Mutating a minibinder against a Bacteroidota lipocalin-like protein

The starting design was a helical minibinder of 73 residues, lying across the β-strands of its target, a lipocalin-like domain-containing protein from Bacteroidota.

Target sequence: MIKMITAAAFLLFIASCKNTASVPSIGRDPIQGVWKLVTGTLIEKKDTVVTDYLKGKSFVKIIYDGHFSFLGHDLNHGKDSAAFYSSGGGTYSLTDSSYTEHLIYCNARNWEGNDFRFSYSVNKDTLVLTGIERIDSIGVNRINIEKYTRLRK

Starting design: MDEEEEFLRFLEEEGISGPKPVAFFVLQNARRMSREELREELIDVLDFDDEEDLEFLDRLLDAAYRFLERQES

A model of the two together, with the target as the first chain:
């Protein structure tokens, strides 16, 4: 029996990256920046899965002026059972205590159109997002804890 | 020492043991949510339904809000 590793069914997207202008000052809104995911923790019922995104993967989130995007992939070009690709983006709203994403684009198309509310903290070059991801129509109900470090350029 | 490590030590002193990621989630969300809201959400997402789970959750929540009050002063 072959165990399918949950490498989510990935659809290719055609978006070509353009040259990016330098990001404006992050001092006005500390959550803005380019963030590299270090660890992700998912808790679903009583099962906890911790993923080290610095091993065999690369995942970045870009947060800028009411918009966000993320891109993640394995570092072996999708050539083995650990293949992984994740992409999406949309808009966000921010309060003193919450960061809410309105997901417009996602490689998992049935996630599109949902809002995800997170508590956040920014401490210099560390961003932590914590929240509950819930999509009743497809049975998603889980705690998501994401720890990022700021990418410097 | 960072806040997470301080909180985990605070829980140890209070005799509260349980999954560290749940404790961390509580710590990070108690600033944004009331105790009642956070309790309701955690019961739902974690599927807590027996006395032992609910006792742990209540002890954890009480400790988290006490810990945060100390940090504010």
């Amino acid at each position: 029996m072959i165990k399918m590793i949950t490498a989510a069914a990935f659809l290719l997207f055609i978006a070509s990256c353009k040259n990016t202008a330098s990001v404006p000052s992050i001092g006005r809104d500390p959550i803005q920046g380019v963030w590299k995911l270090v660890t992700g923790t998912l808790i679903e019922k009583k099962d906890t899965v911790v993923t080290d995104y610095l091993k065999g993967k690369s995942f970045v989130k870009i947060i800028y002026d009411g918009h966000f995007s993320f891109l993640g992939h394995d570092l072996n070009h999708g050539k083995d059972s650990a293949a992984f690709y994740s992409s999406g983006g949309g808009t966000y709203s921010l309060t003193d205590s919450s960061y809410t994403e309105h997901l417009i684009y996602c490689n998992a198309r049935n996630w599109e159109g949902n809002d995800f509310r997170f508590s956040y903290s920014v401490n210099k070059d560390t961003l932590v997002l914590t929240g509950i991801e819930r999509i009743d129509s497809i049975g998603v109900n889980r705690i998501n804890i994401e720890k990022y470090t700021r990418l410097r350029k | 020492m960072d806040e997470e490590e301080e909180f985990l030590r605070f829980l140890e002193e209070e005799g509260i043991s349980g999954p560290k990621p749940v404790a961390f989630f509580v710590l990070q969300n108690a600033r944004r949510m009331s105790r009642e809201e956070l309790r309701e959400e955690l019961i739902d997402v974690l599927d807590f339904d027996d006395e032992e789970d609910l006792e742990f959750l209540d002890r954890l929540l009480d400790a988290a809000y006490r810990f945060l009050e100390r940090q504010e002063s």

Helix 2 of the binder laid Pro21, Phe24 and Phe25 on a largely nonpolar target surface that included Val128, Ile132, Ile143 and Ile145, while its Asn29 and Arg32 hydrogen-bonded to target Ser119. Helix 3 set Val45 on the same surface and paired Glu41 and Asp44 with target Arg134. Binder Glu4 and Asp53 formed salt bridges with target Lys147 and Lys46, respectively. All structures and effects on binding were computed, not measured.

The first mutant, F24D, gave far weaker computed binding and was discarded. Binder Phe24 had rested against target Val128, Thr130, Ile145 and Lys147, whereas the aspartate found no stable partner, and binder Glu4 lost its salt bridge too. A short, charged side chain probably cannot cover this patch and is costly to strip of water.

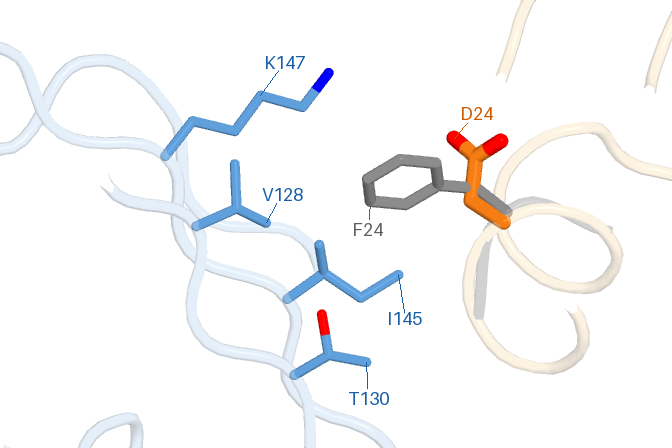
F24D beside target Val128, Thr130, Ile145 and Lys147, with the old side chain gray, the new one orange and target residues blue. In every panel, a dashed line is a polar contact in that particular model; the text goes by what most predictions agree on, which may be fewer bonds.

For predicted binding, E41V with D47E was harmful, and neither was kept. Valine at binder position 41 still touched target Ile132 but could not pair with Arg134, while position 47 stayed against target Lys45. The lost salt bridge is the likelier cause, though the mutations were not separated.

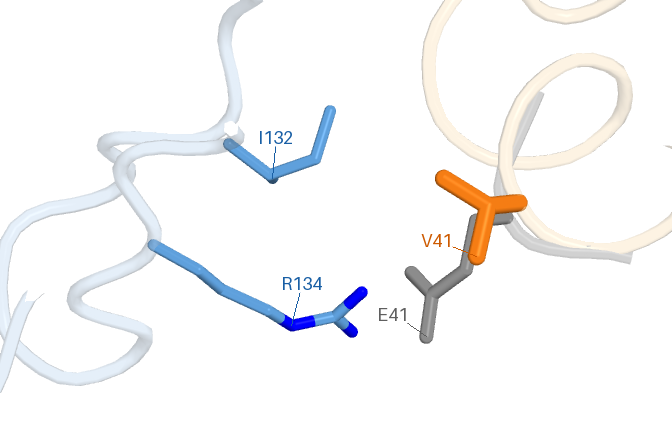
E41V with target Ile132 and Arg134.

Next came R31K with D53E, and predicted affinity improved, making this mutant the running best. Binder position 31 had no lasting target contact either way. Glu53 kept the salt bridge to target Lys46, and binder Asp47 gained a backbone hydrogen bond to that lysine. The longer acid may have let the nearby loop settle, but the credit belongs to the pair.

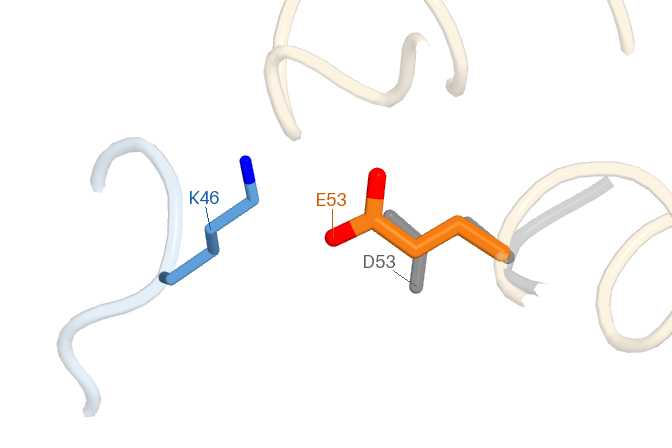
D53E with target Lys46.

Against the running best, R32Q with L46R was computed to be strongly negative for binding and was dropped. Binder Gln32 kept the hydrogen bond to target Ser119 but no longer lay against Arg117. Binder Leu46 had touched target Ile143; the arginine instead met Ile43 and brought its positive charge near target Lys46. Repulsion and lost nonpolar packing may have outweighed a new salt bridge from binder Asp49 to that lysine.

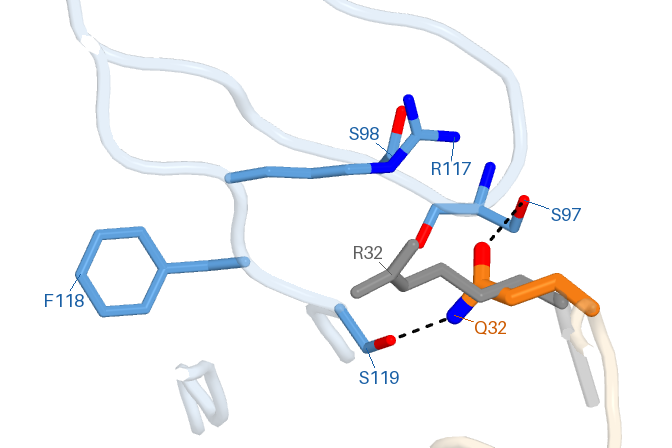
R32Q with target Ser97, Ser98, Arg117, Phe118 and Ser119.

After N29Q, the binder was predicted to hold on more loosely, so asparagine stayed. The glutamine hydrogen-bonded to target Ser119 but no longer to Thr130. Binder Phe24 also came away from target Lys147, and binder Gln28 from target Thr130, suggesting that the extra length disturbed the seating of helix 2.

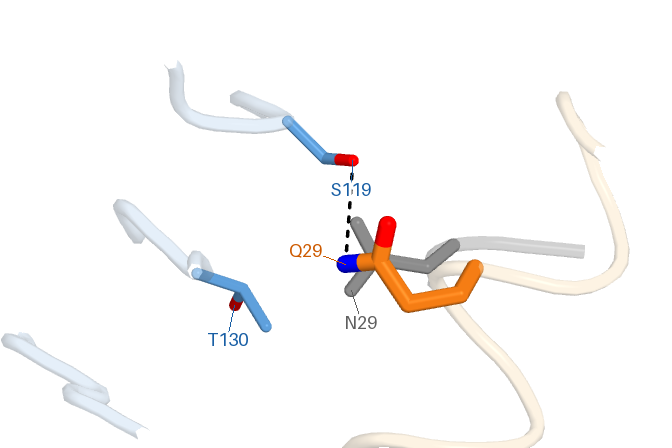
N29Q with target Ser119 and Thr130.

The calculation for F48E gave weaker binding, and it was set aside. Binder Phe48 had leaned on target Lys46. The glutamate made a salt bridge there instead, and binder Leu46 added a backbone hydrogen bond to the same lysine. These contacts look favorable and do not explain the result.

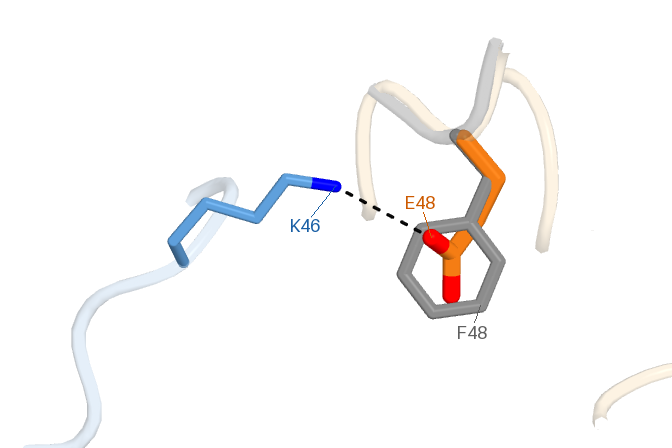
F48E with target Lys46.

For modelled binding, E41I with Y65F was very harmful, and both were left behind. Binder Ile41, like the earlier valine, kept contact with target Ile132 and gave up Arg134. Position 65 had no steady hold on the target before or after. This again points to a need for the acid at 41, though an effect of Phe65 within the binder cannot be excluded.

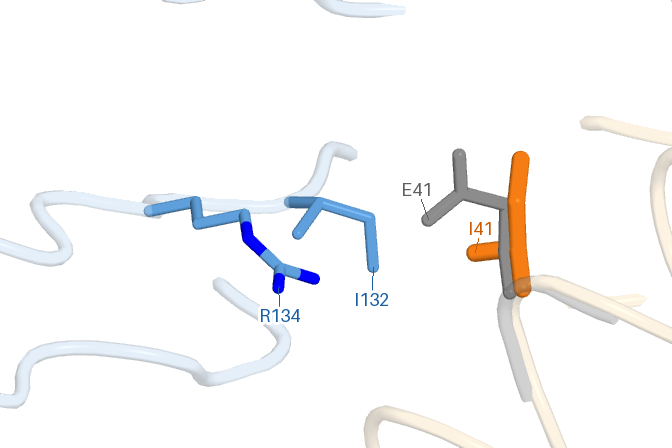
E41I with target Ile132 and Arg134.

Then came F25I with V45S, which sharply worsened predicted affinity and was rejected. Binder Phe25 had covered target Thr130, Gly131, Ile132, Ile143 and Ile145. Binder Val45 had shared Ile132 and Ile143 with it and made a backbone hydrogen bond to target Lys45. The mutant could not be placed reliably on the target, plausibly because too much nonpolar packing went at once.

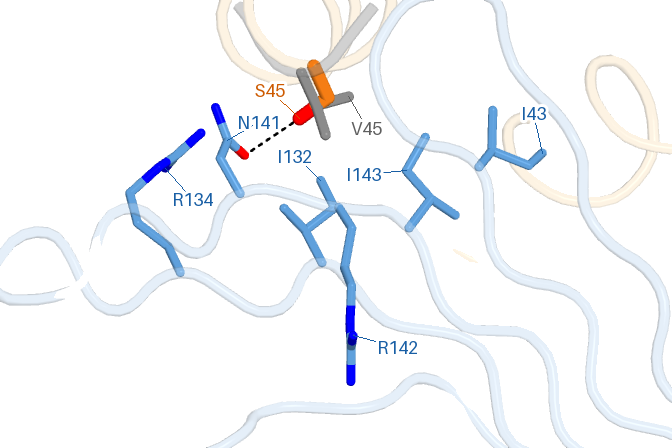
V45S with target Ile43, Ile132, Arg134, Asn141, Arg142 and Ile143.

Compared with the running best, R32Q with L46I came out negative for computed binding and was not adopted. Binder Gln32 again kept its bond to target Ser119 and left Arg117. Binder Ile46 reached target Ile43 as well as Ile143, and new backbone hydrogen bonds formed to target Asn141 and Lys45. The contacts offer no clear reason for the decline.

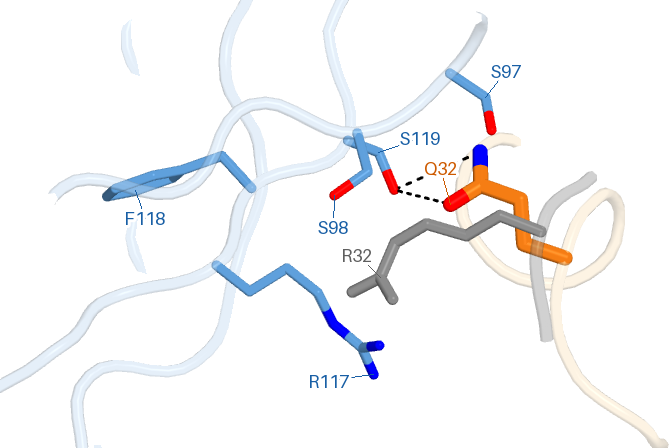
R32Q beside target Ser97, Ser98, Arg117, Phe118 and Ser119.

After Q28M, the binder was expected to hold on more tightly, and the mutation joined the running best. Binder Gln28 had touched only target Thr130, whereas methionine spread across Ser119, Tyr120, Val128 and Thr130. Its flexible, nonpolar side chain probably extended the buried patch enough to offset the loss of binder Asn29's hydrogen bond to target Thr130.

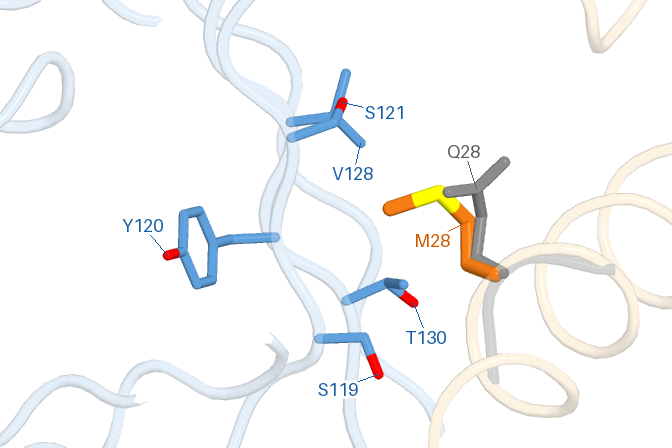
Q28M with target Ser119, Tyr120, Ser121, Val128 and Thr130.

Computed binding for V22S was far weaker, so valine stayed. Either side chain only grazed target Ile43, though binder Phe24 lost contact with target Lys147. That hardly accounts for so large an effect; Val22 may instead help hold helix 2 in place within the binder.

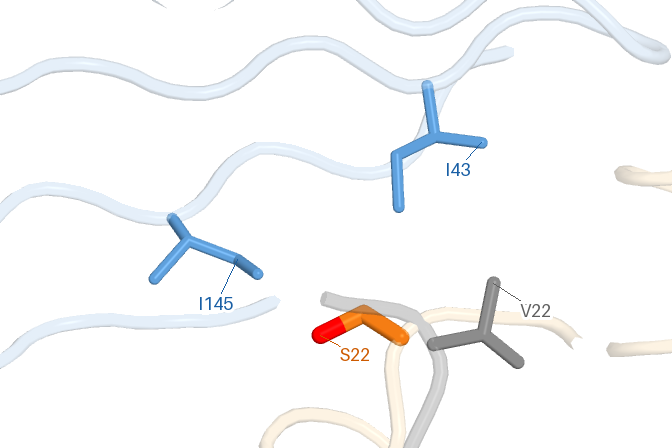
V22S with target Ile43 and Ile145.

For predicted binding, P21E with R32G made little difference, and the running best stood. Binder Glu21 kept proline's contact with target Thr41 and added Thr48, while Gly32 lost the hydrogen bond to target Ser119 and merely brushed Ser97 and Arg117. Either both positions are tolerant or the effects cancelled.

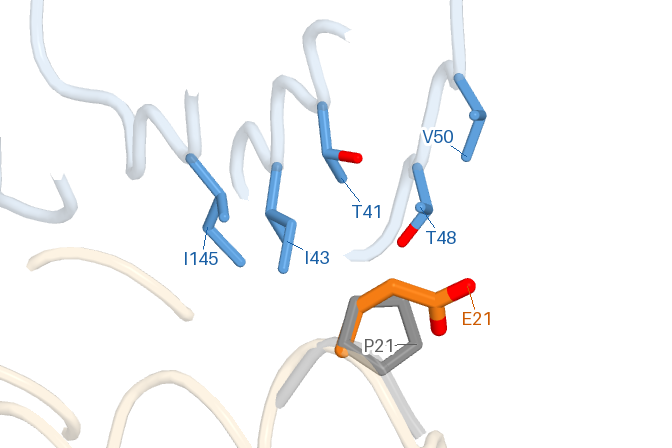
P21E with target Thr41, Ile43, Thr48, Val50 and Ile145.

With L42F and D44N, predicted affinity worsened greatly, and the pair was discarded. Binder position 42 lost its faint contact with target Ile143. Binder Asn44 had a backbone hydrogen bond to target Asn141 but lacked the aspartate's salt bridge to Arg134, and binder Val45 and Asp47 both let go of target Lys45. The missing charge, the bulkier ring or both may have shifted the end of helix 3.

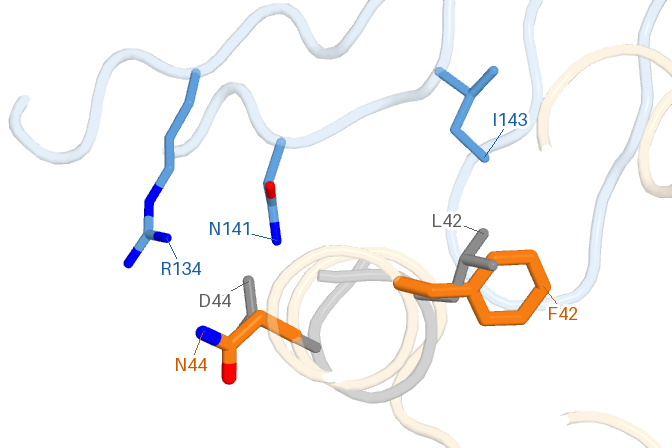
D44N and L42F with target Arg134, Asn141 and Ile143.

Against the running best, D2T with L42S was computed to be positive for binding, and both were carried forward. Binder position 2 had no steady target contact in either form, and Ser42 lost leucine's slight touch on target Ile143. Elsewhere, binder Arg32 gained contact with target Ser98 and Phe118, while binder Phe48 left target Lys46. The benefit seems indirect and cannot be assigned to either mutation.

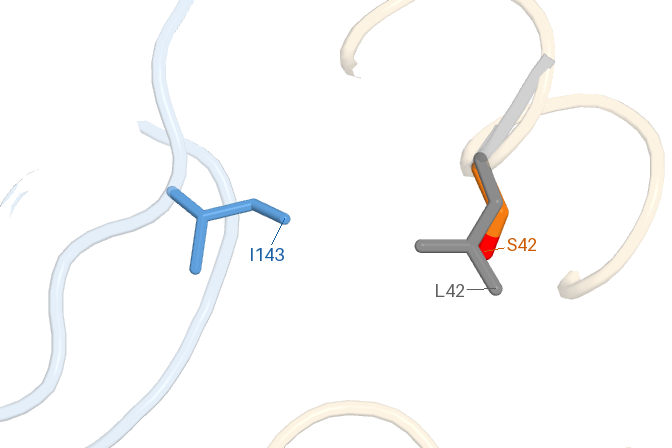
L42S with target Ile143.

After F25L with E53H, the binder was predicted to hold on far more loosely, and neither was retained. Binder Phe25 had lain over target Gly131, Ile132 and Ile143, and binder Glu53 had paired with target Lys46. No trustworthy arrangement emerged for the mutant. A flat ring may fill the space above a glycine better than a branched side chain, and histidine cannot replace a negative charge, so either could be responsible.

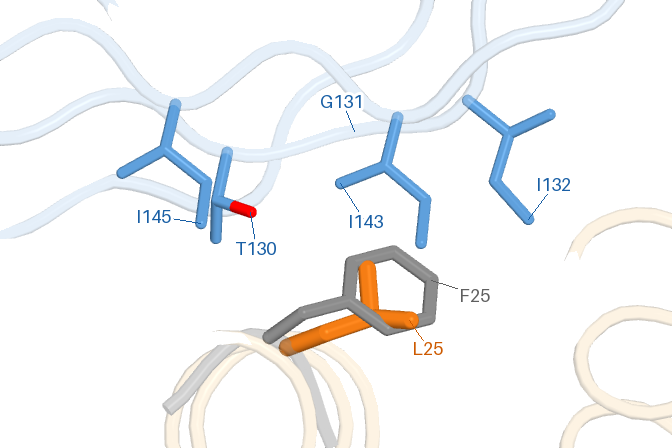
F25L with target Thr130, Gly131, Ile132, Ile143 and Ile145.

For R32Q alone, computed binding was essentially unaltered, and arginine stayed. Binder Gln32 gave up target Ser97, Ser98 and Phe118 but kept Ser119 and replaced a like-charge approach to target Arg117 with a hydrogen bond. Binder Glu37 also gained a salt bridge to Arg117. This apparently even trade suggests that the earlier R32Q mutants suffered from replacing binder Leu46, although their background differed.

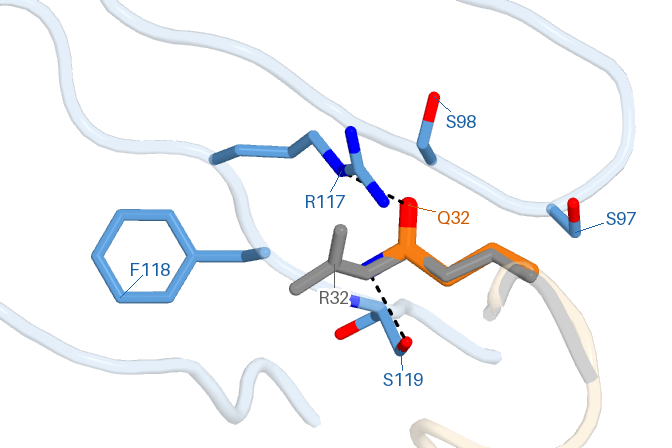
R32Q among target Ser97, Ser98, Arg117, Phe118 and Ser119.

The best design overall carried D2T, Q28M, R31K, L42S and D53E. It was predicted to bind far better than the start, with a confidently modelled interface.

Final design: MTEEEEFLRFLEEEGISGPKPVAFFVLMNAKRMSREELREESIDVLDFDDEEELEFLDRLLDAAYRFLERQES

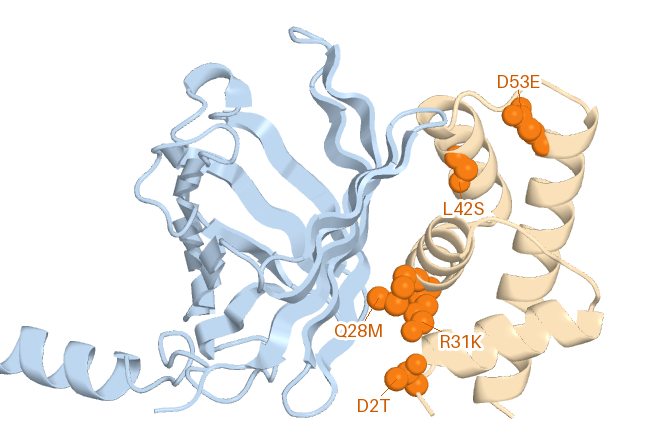
The final complex, with the target pale blue, the binder pale orange and side chains that differ from the start as orange spheres.

The predictions favor a binder that covers this target's exposed strands with nonpolar side chains: an aromatic ring at 24, methionine at 28 and, judging from paired mutations, Phe25, Val45 and Leu46. Around that patch they favor acids at binder positions 41 and 44 facing target Arg134, glutamate at 53 facing target Lys46, and the short amide of Asn29 at target Ser119. Binder position 32 is more forgiving. They argue against putting a charge at 24, making 22 polar, lengthening 29 or neutralizing those acids, and against trading a packed side chain for a salt bridge, as at 48, on the assumption that the new contact must help.